Scientist: The target is a putative secondary thiamine-phosphate synthase enzyme from Lactobacillales: MELYKQKFEVETLASQVSYHDITAQIRQAVSESEIREGLITVLTAHTTCSIFLEEYAHDKNEEGEDFLQADLNRVLDHIIPPHKASYQYQYPGPKHLEAVRTWSNPQDYLPHDSIEDLFNGDGHLRASLIGNHVAIDLSNGKLGLGKTGYVYFVDFDQTRERKRTYQVTIIGNR

The starting nanobody, numbered sequentially along its chain, is: QVQLVESGGGLVQPGRSLRLSCAASGYDKEIYYMAWYRQAPGKQRELVASILYVGLTYYADSVKGRFTISRDNGKNTVYLQMNSLKPEDTAVYYCNVDLTNYWGQGTQVTVSS

Predicted complex (target, then binder):
Amino acid sequence: MELYKQKFEVETLASQVSYHDITAQIRQAVSESEIREGLITVLTAHTTCSIFLEEYAHDKNEEGEDFLQADLNRVLDHIIPPHKASYQYQYPGPKHLEAVRTWSNPQDYLPHDSIEDLFNGDGHLRASLIGNHVAIDLSNGKLGLGKTGYVYFVDFDQTRERKRTYQVTIIGNR
Amino acid sequence: QVQLVESGGGLVQPGRSLRLSCAASGYDKEIYYMAWYRQAPGKQRELVASILYVGLTYYADSVKGRFTISRDNGKNTVYLQMNSLKPEDTAVYYCNVDLTNYWGQGTQVTVSS
Repeated sequence: MELYKQKFEVETLASQVSYHDITAQIRQAVSESEIREGLITVLTAHTTCSIFLEEYAHDKNEEGEDFLQADLNRVLDHIIPPHKASYQYQYPGPKHLEAVRTWSNPQDYLPHDSIEDLFNGDGHLRASLIGNHVAIDLSNGKLGLGKTGYVYFVDFDQTRERKRTYQVTIIGNR
Repeated sequence: QVQLVESGGGLVQPGRSLRLSCAASGYDKEIYYMAWYRQAPGKQRELVASILYVGLTYYADSVKGRFTISRDNGKNTVYLQMNSLKPEDTAVYYCNVDLTNYWGQGTQVTVSS
């Protein structure tokens, strides 16, 4: 039984939810591991980010968004509205705000010198609902994604551009 | 430009009361977070109380039950009602809005017999 780990980065966008197809990176990690039978996990520890399996939808709207991603954003906007105003969410509360002030430099938590830089409650809730990981079967050197499955990393935090990380872990036999 | 003007400090005997005010100007939007901090000589500035736009409050343990924070959203003004004052409450009191690094001159509160 062998263990292989590889960490990857992805750059995400401000002002919009960004979806990133990471399927090729997972295949590269499998190839480099030389493991052919086992379990693949893909995980992120970022609390406003998710990882999930979905179909490649082929069509894009006029804004260049994949139809399923656009539909997911629209549904999520309806049930978990973008965090734009002080009334929408109890978060961030006074204890959290004090903690944030002590954790980091002002440039890190208020890059635009505006309290709205901390209005990412929607991103947290969306990530909690979707989840932060996938498990993928590995058989005969191939990912168990079905005929049409792809793996996406999504950053629901629209307040700033970020470098995000995810971990590919492979446990199995050559 | 955000400006903060604290007022209402003074010299009082233990057990008495004071009411502090801080007016914020230069804001184009609703102020989400308003707070009172204090700094005694030789000590670090510490949070006393905070209040969100919707009225949710927080108090440091040392002032719970004695101090009350409130705000007038129409005037962008935060208040601190300080009852049952103790010598330990002696400090310069500052207000802060939206976690910015803007600080006014503060207002001195001195509690002494």

Colleague: Every structure, gain, loss and neutral effect here is a computational estimate, not a measurement.

Scientist: True or false: with T57W and L99E, the binder no longer binds as well as the starting design, our reference.

Colleague: True, it is predicted to bind far less well. In the binder's CDR3, L99 rests against target L97 and R101, while T57 in CDR2 only grazes target P94. The variant has no reliable pose. Burying a carboxylate beside leucine could be costly, but the bulky tryptophan may share the blame.

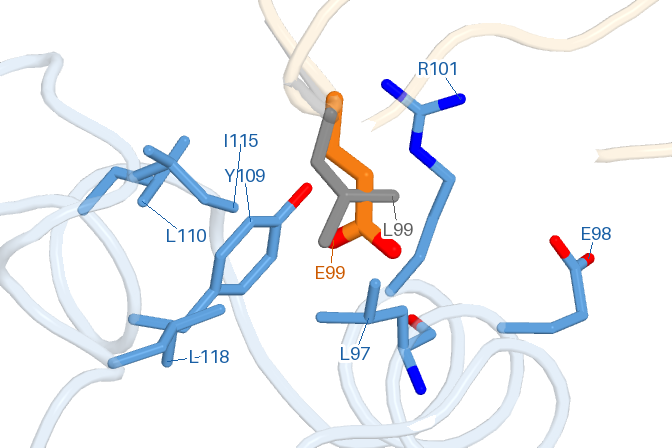
L99E laid onto the reference pose near target L97, R101 and I115, with the old side chain gray, the new one orange and target residues blue. Throughout, dashed lines are the polar contacts of just the one model drawn; the text goes by what most predictions agree on, which may be fewer bonds.

Scientist: Is the variant with E30R and D98N a stronger binder than the reference?

Colleague: No, it is predicted to be weaker. Binder E30 in CDR1 hydrogen-bonds to target S86, and binder D98 in CDR3 lies against target I115. The substitutions remove two negative charges and add a positive one, but the resulting placement is too uncertain to show which change matters.

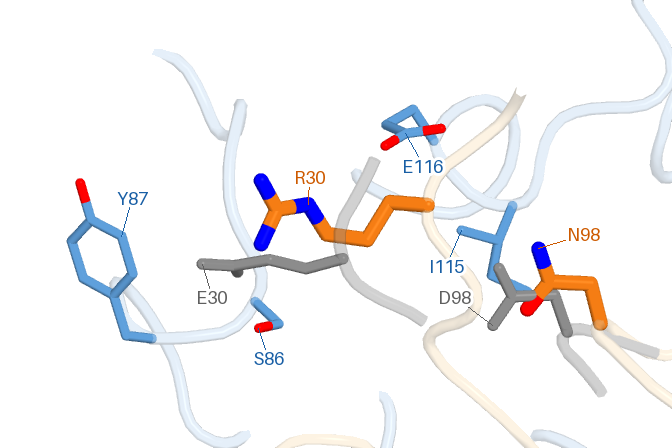
D98N and E30R with target S86, Y87, I115 and E116.

Scientist: Suppose Y32R and Y53R were present. Would this become a poorer binder?

Colleague: Yes, a far poorer one in the prediction, with no dependable pose. Binder Y32 in CDR1 nestles among target S86, L97, I115 and F119 and hydrogen-bonds to the backbone of target P92. Binder Y53 in CDR2 merely brushes target S86, so position 32 appears to have more to lose.

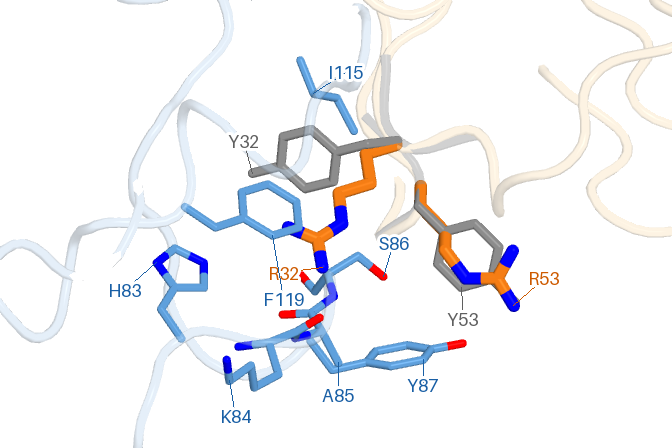
Y32R and Y53R laid onto the reference pose near target S86, Y87, I115 and F119.

Scientist: Assess whether Y32R alone damages binding.

Colleague: It does; predicted binding suffers greatly even with binder Y53 intact. The arginine's contacts cannot be assigned, but its charged, flexible side chain is probably a poor replacement for an aromatic ring in that largely hydrophobic pocket.

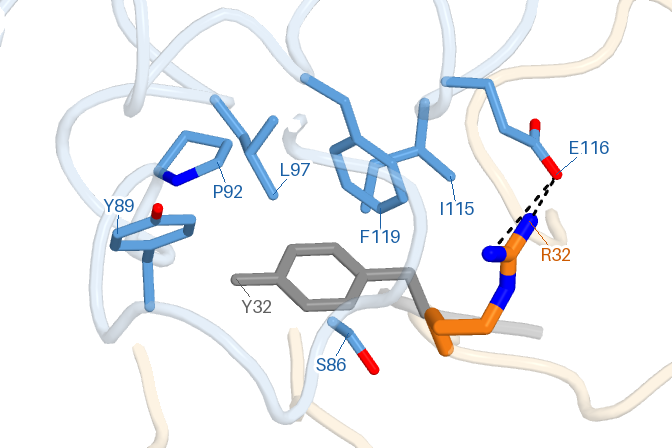
Y32R among target S86, P92, L97, I115 and F119.

Scientist: True or false: with Y58I and N96D, the binder no longer binds as well as the reference.

Colleague: False; it is expected to bind about as well. Binder I58 in CDR2 covers target P94 and K95, as the tyrosine does. In CDR3, binder D96 turns a hydrogen bond with target R101 into a salt bridge, and binder Y33 gains a hydrogen bond to target E98. These additions bring no clear net benefit, so neither substitution is kept.

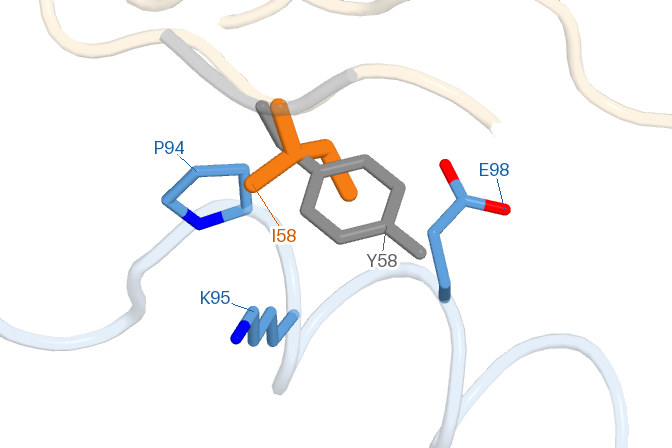
Y58I beside target P94, K95 and E98.

Scientist: Is the variant with T57K and D98T a stronger binder than the reference?

Colleague: No, the prediction is weaker binding, without a trustworthy pose. Lysine puts a charge where binder T57 skims target P94, and branched threonine may fit against target I115 less comfortably than binder D98 does. Both variants that replace this aspartate lose ground, but each carries another substitution.

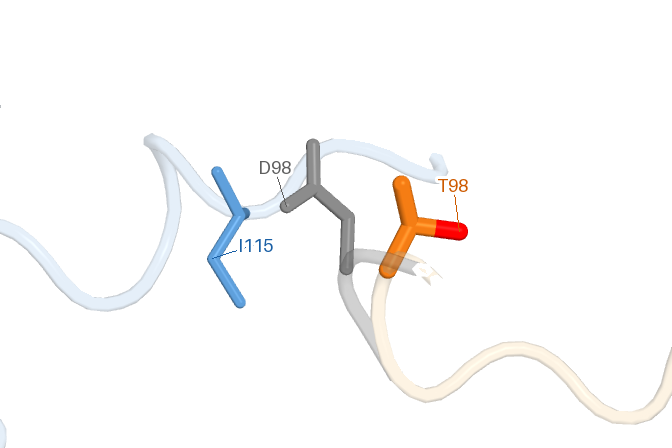
D98T next to target I115.

Scientist: Suppose N96Y and N101W were present. Would binding be poorer?

Colleague: Yes, much poorer as modelled. In CDR3, binder N96 hydrogen-bonds to target R101, and binder N101 touches target P106. Two large aromatics replacing small amides could crowd this area and disrupt the hydrogen bond, though no credible pose emerges to implicate either one.

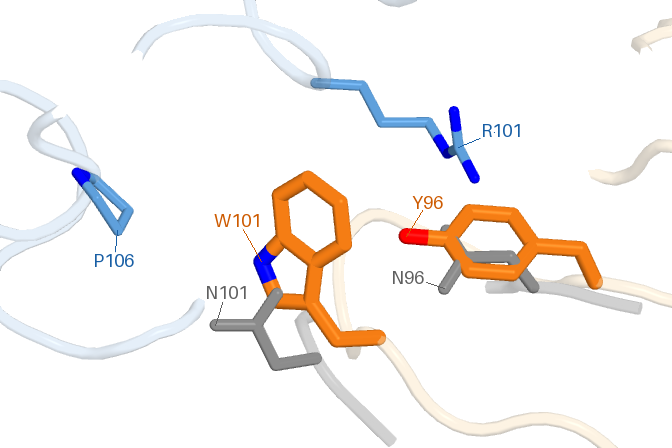
N101W and N96Y with target R101 and P106.

Scientist: Assess whether Y32I damages binding.

Colleague: It does; computed binding suffers, though less than with arginine, and the placement is again uncertain. Isoleucine is hydrophobic, but it lacks the ring's reach and the hydroxyl that can bond to the backbone of target P92. The pocket seems to need more than hydrophobicity alone.

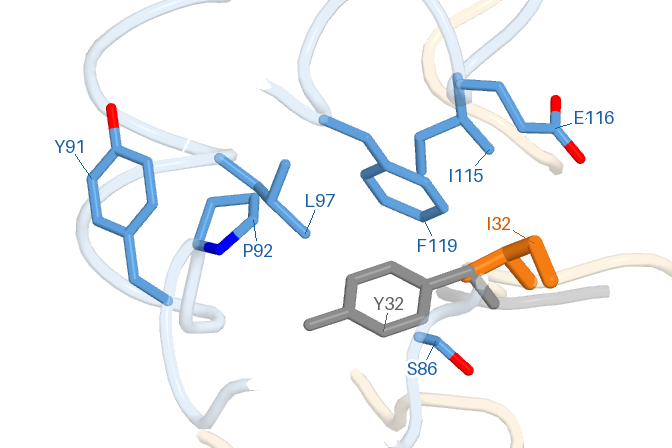
Y32I among target S86, P92, L97, I115 and F119.

Scientist: True or false: with L52D, the binder no longer binds as well as the reference.

Colleague: True, it is predicted to bind less well. Binder L52 in CDR2 lies over target G93 and P94. The variant cannot be placed with confidence, but that glycine-proline surface plausibly offers aspartate little compensation for shedding its surrounding water.

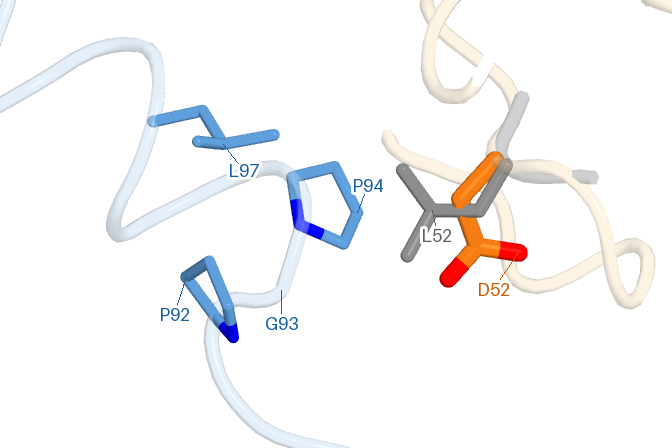
L52D beside target P92, G93, P94 and L97.

Scientist: Is the L56I variant a stronger binder than the reference?

Colleague: Yes, it is predicted to be stronger. Binder L56 in CDR2 has no consistent target contact, whereas I56 settles against target Q90 and P94. Binder Y53 also closes onto target S86. Moving the side-chain branch nearer the backbone may help seat the loop. This variant becomes the reference.

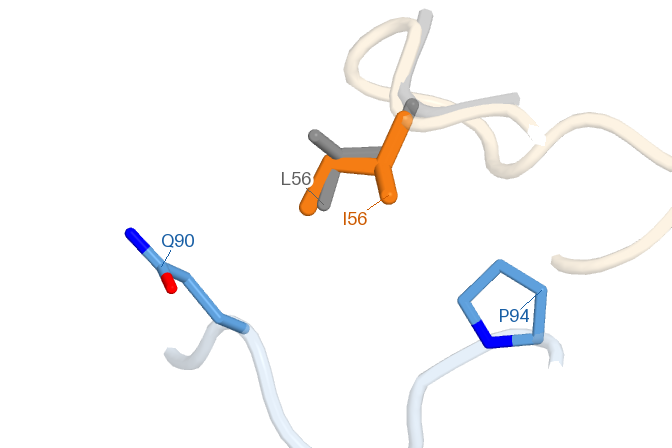
L56I with target Q90 and P94.

Scientist: Suppose Y33I and S50V were added. Would this become a poorer binder?

Colleague: Yes, predicted binding falls sharply, leaving no convincing pose. Binder Y33 in CDR1 leans on target L97, and binder S50 in CDR2 lightly touches target P94. Losing the ring may leave a gap, or valine may crowd a spot suited to serine; the effects cannot be separated.

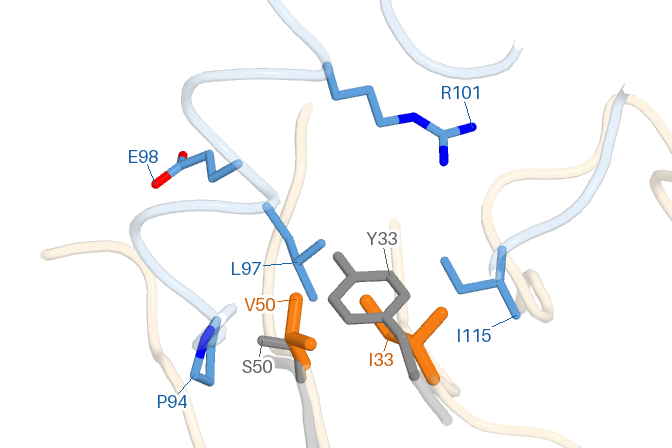
Y33I and S50V near target P94, L97, E98 and R101.

Scientist: Assess whether I56Q damages binding.

Colleague: It doesn't; modelled binding is stable. Glutamine retains contact with target P94 but gives up target Q90, and the binder's framework Y37 loses its hydrogen bond to target E98. Reaching the proline, which leucine fails to do steadily, may therefore matter more than branching or hydrophobicity. The reference keeps I56.

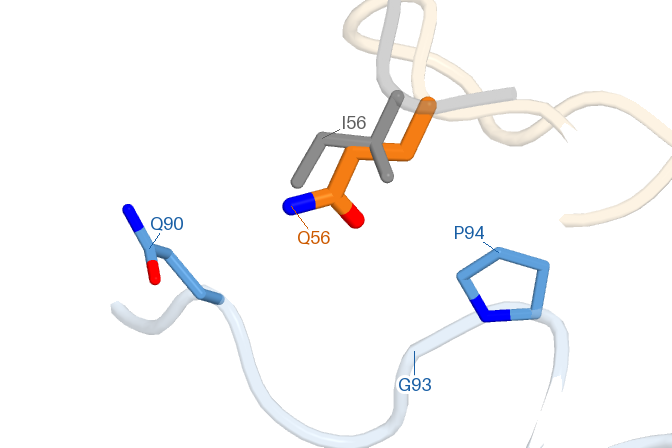
I56Q beside target Q90, G93 and P94.

Scientist: True or false: with V54M and Y58D, the binder no longer binds as well as the reference.

Colleague: False; it is now predicted to bind better. Binder D58 preserves the packing against target P94 and K95 and adds a salt bridge to that lysine. Binder M54, also in CDR2, meets target Y87 as valine does, while binder T100 loses a backbone hydrogen bond to target R101. The charge pairing is an appealing explanation, but methionine may contribute too. Both enter the reference.

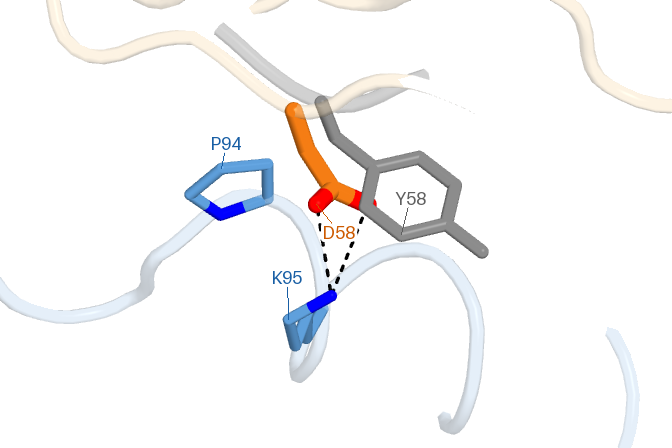
Y58D with target P94 and K95.

Scientist: Is the variant with D28T and L52D a stronger binder than this reference?

Colleague: No, far weaker by prediction, with its position on the target unresolved. Binder D28 in CDR1 makes no lasting contact, while L52D again puts a charge where leucine covers target G93 and P94. That substitution is unfavorable alone, so it is the likelier culprit, although D28T may add to the loss.

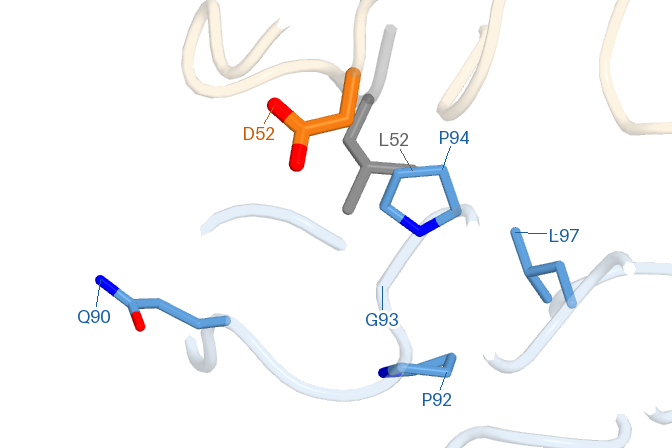
L52D near target Q90, G93, P94 and L97.

Scientist: Suppose E30R were the only change. Would binding be poorer?

Colleague: Yes, it is computed to be poorer. Binder E30's hydrogen bond to target S86 gives way to glancing contact with target S86 and Y87. Binder Y32 loses packing against target P92, and binder Y53 against target S86, although binder T100 regains its backbone bond to target R101. Arginine may unsettle the neighboring tyrosines.

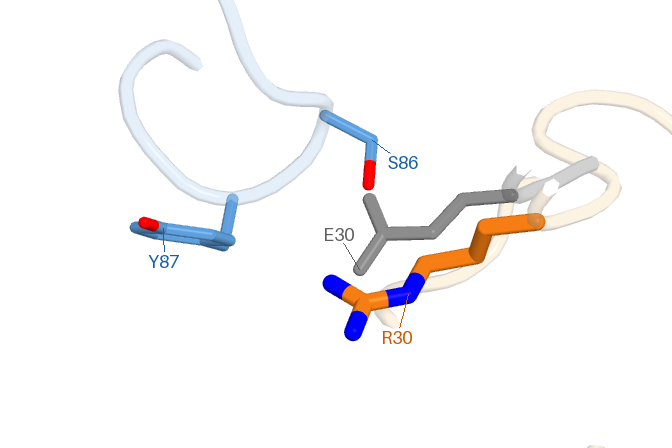
E30R beside target S86 and Y87.

Scientist: Assess whether E30D with L52I damages binding.

Colleague: It doesn't; predicted binding improves, and both substitutions join the reference. Binder I52 still covers target G93 and P94, and binder Y33 gains contact with that proline. Binder D30 hardly reaches target S86, so the old hydrogen bond seems dispensable, and arginine's problem may instead be charge or bulk. Closer packing around the proline could explain the gain, but neither substitution is tried alone.

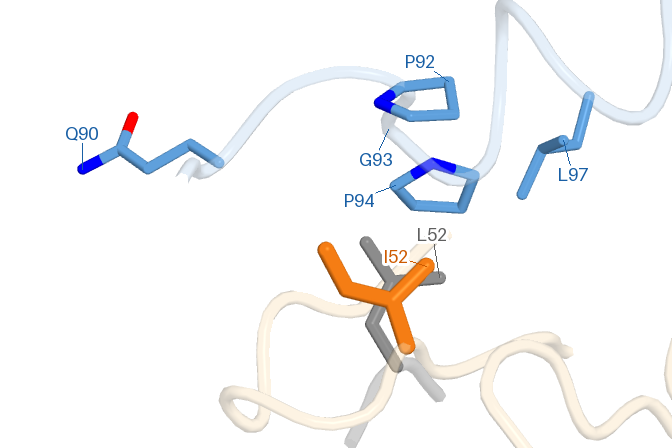
L52I with target Q90, P92, G93, P94 and L97.

Scientist: True or false: with K29R and L99V, the binder no longer binds as well as the reference.

Colleague: False; it is expected to bind about equally well. In CDR1, binder K29 has no steady contact in this reference, whereas R29 hydrogen-bonds to target S86 and forms a salt bridge with target E116. Binder V99 keeps target L97 and R101, trades target I115 for Y109, and makes backbone hydrogen bonds to R101 and Y109. Binder T100 bonds to target R101 again. Meanwhile, target E98 gains a hydrogen bond from binder S50 but loses binder Y37 and sits near the like charge of binder D58. The changes may cancel, and neither substitution is kept.

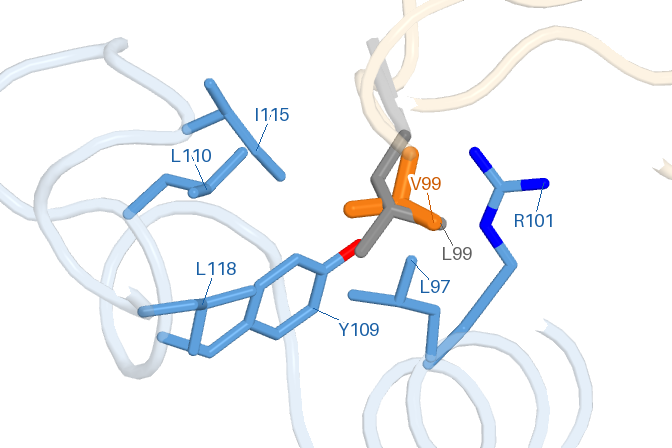
L99V among target L97, R101, Y109 and I115.

Scientist: Which design is best overall?

Colleague: The one carrying E30D, L52I, V54M, L56I and Y58D. It is predicted to bind far better than the start, with moderate confidence in the modelled interface. Its sequence is: QVQLVESGGGLVQPGRSLRLSCAASGYDKDIYYMAWYRQAPGKQRELVASIIYMGITDYADSVKGRFTISRDNGKNTVYLQMNSLKPEDTAVYYCNVDLTNYWGQGTQVTVSS

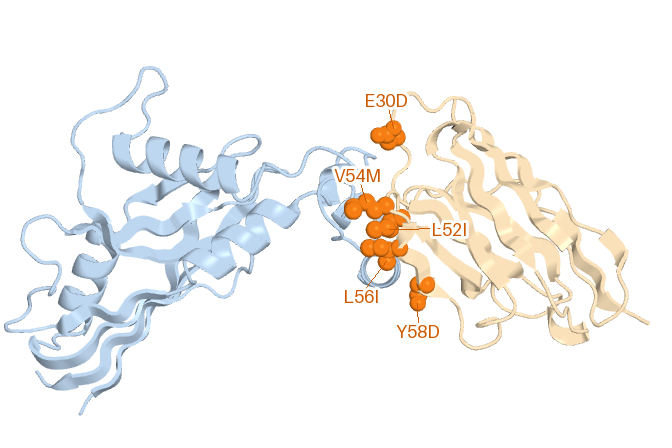
The final complex, with the target pale blue, the binder pale orange and side chains that differ from the start as orange spheres.

Scientist: What does this target want from a binder?

Colleague: The predictions favor tyrosine at binder position 32, filling the pocket of target L97, I115 and F119 and bonding to the backbone of target P92. Binder Y33 and an aliphatic residue at 99 cover target L97 as well. Binder Y37 hydrogen-bonds to target E98 and R101, and a small polar residue at binder 96, asparagine or aspartate, also engages that arginine.

Around target P94, they favor close CDR2 packing, with isoleucine at binder 52 and isoleucine or glutamine at 56. Only L56I shows a benefit in isolation; binder I52 comes with D30, and M54, against target Y87, comes with D58. That aspartate still lies against target K95 in the final model, but without the salt bridge, so the charge pairing is uncertain.

They disfavor arginine or isoleucine at binder 32, aspartate at 52 and arginine at 30. On the weaker evidence of paired substitutions, they also discourage glutamate at binder 99, large aromatics at 96 and 101, and replacing binder Y33 or D98. Overall, they favor keeping the aromatic core and refining the fit around it, since extra hydrogen bonds and salt bridges do not reliably improve predicted binding.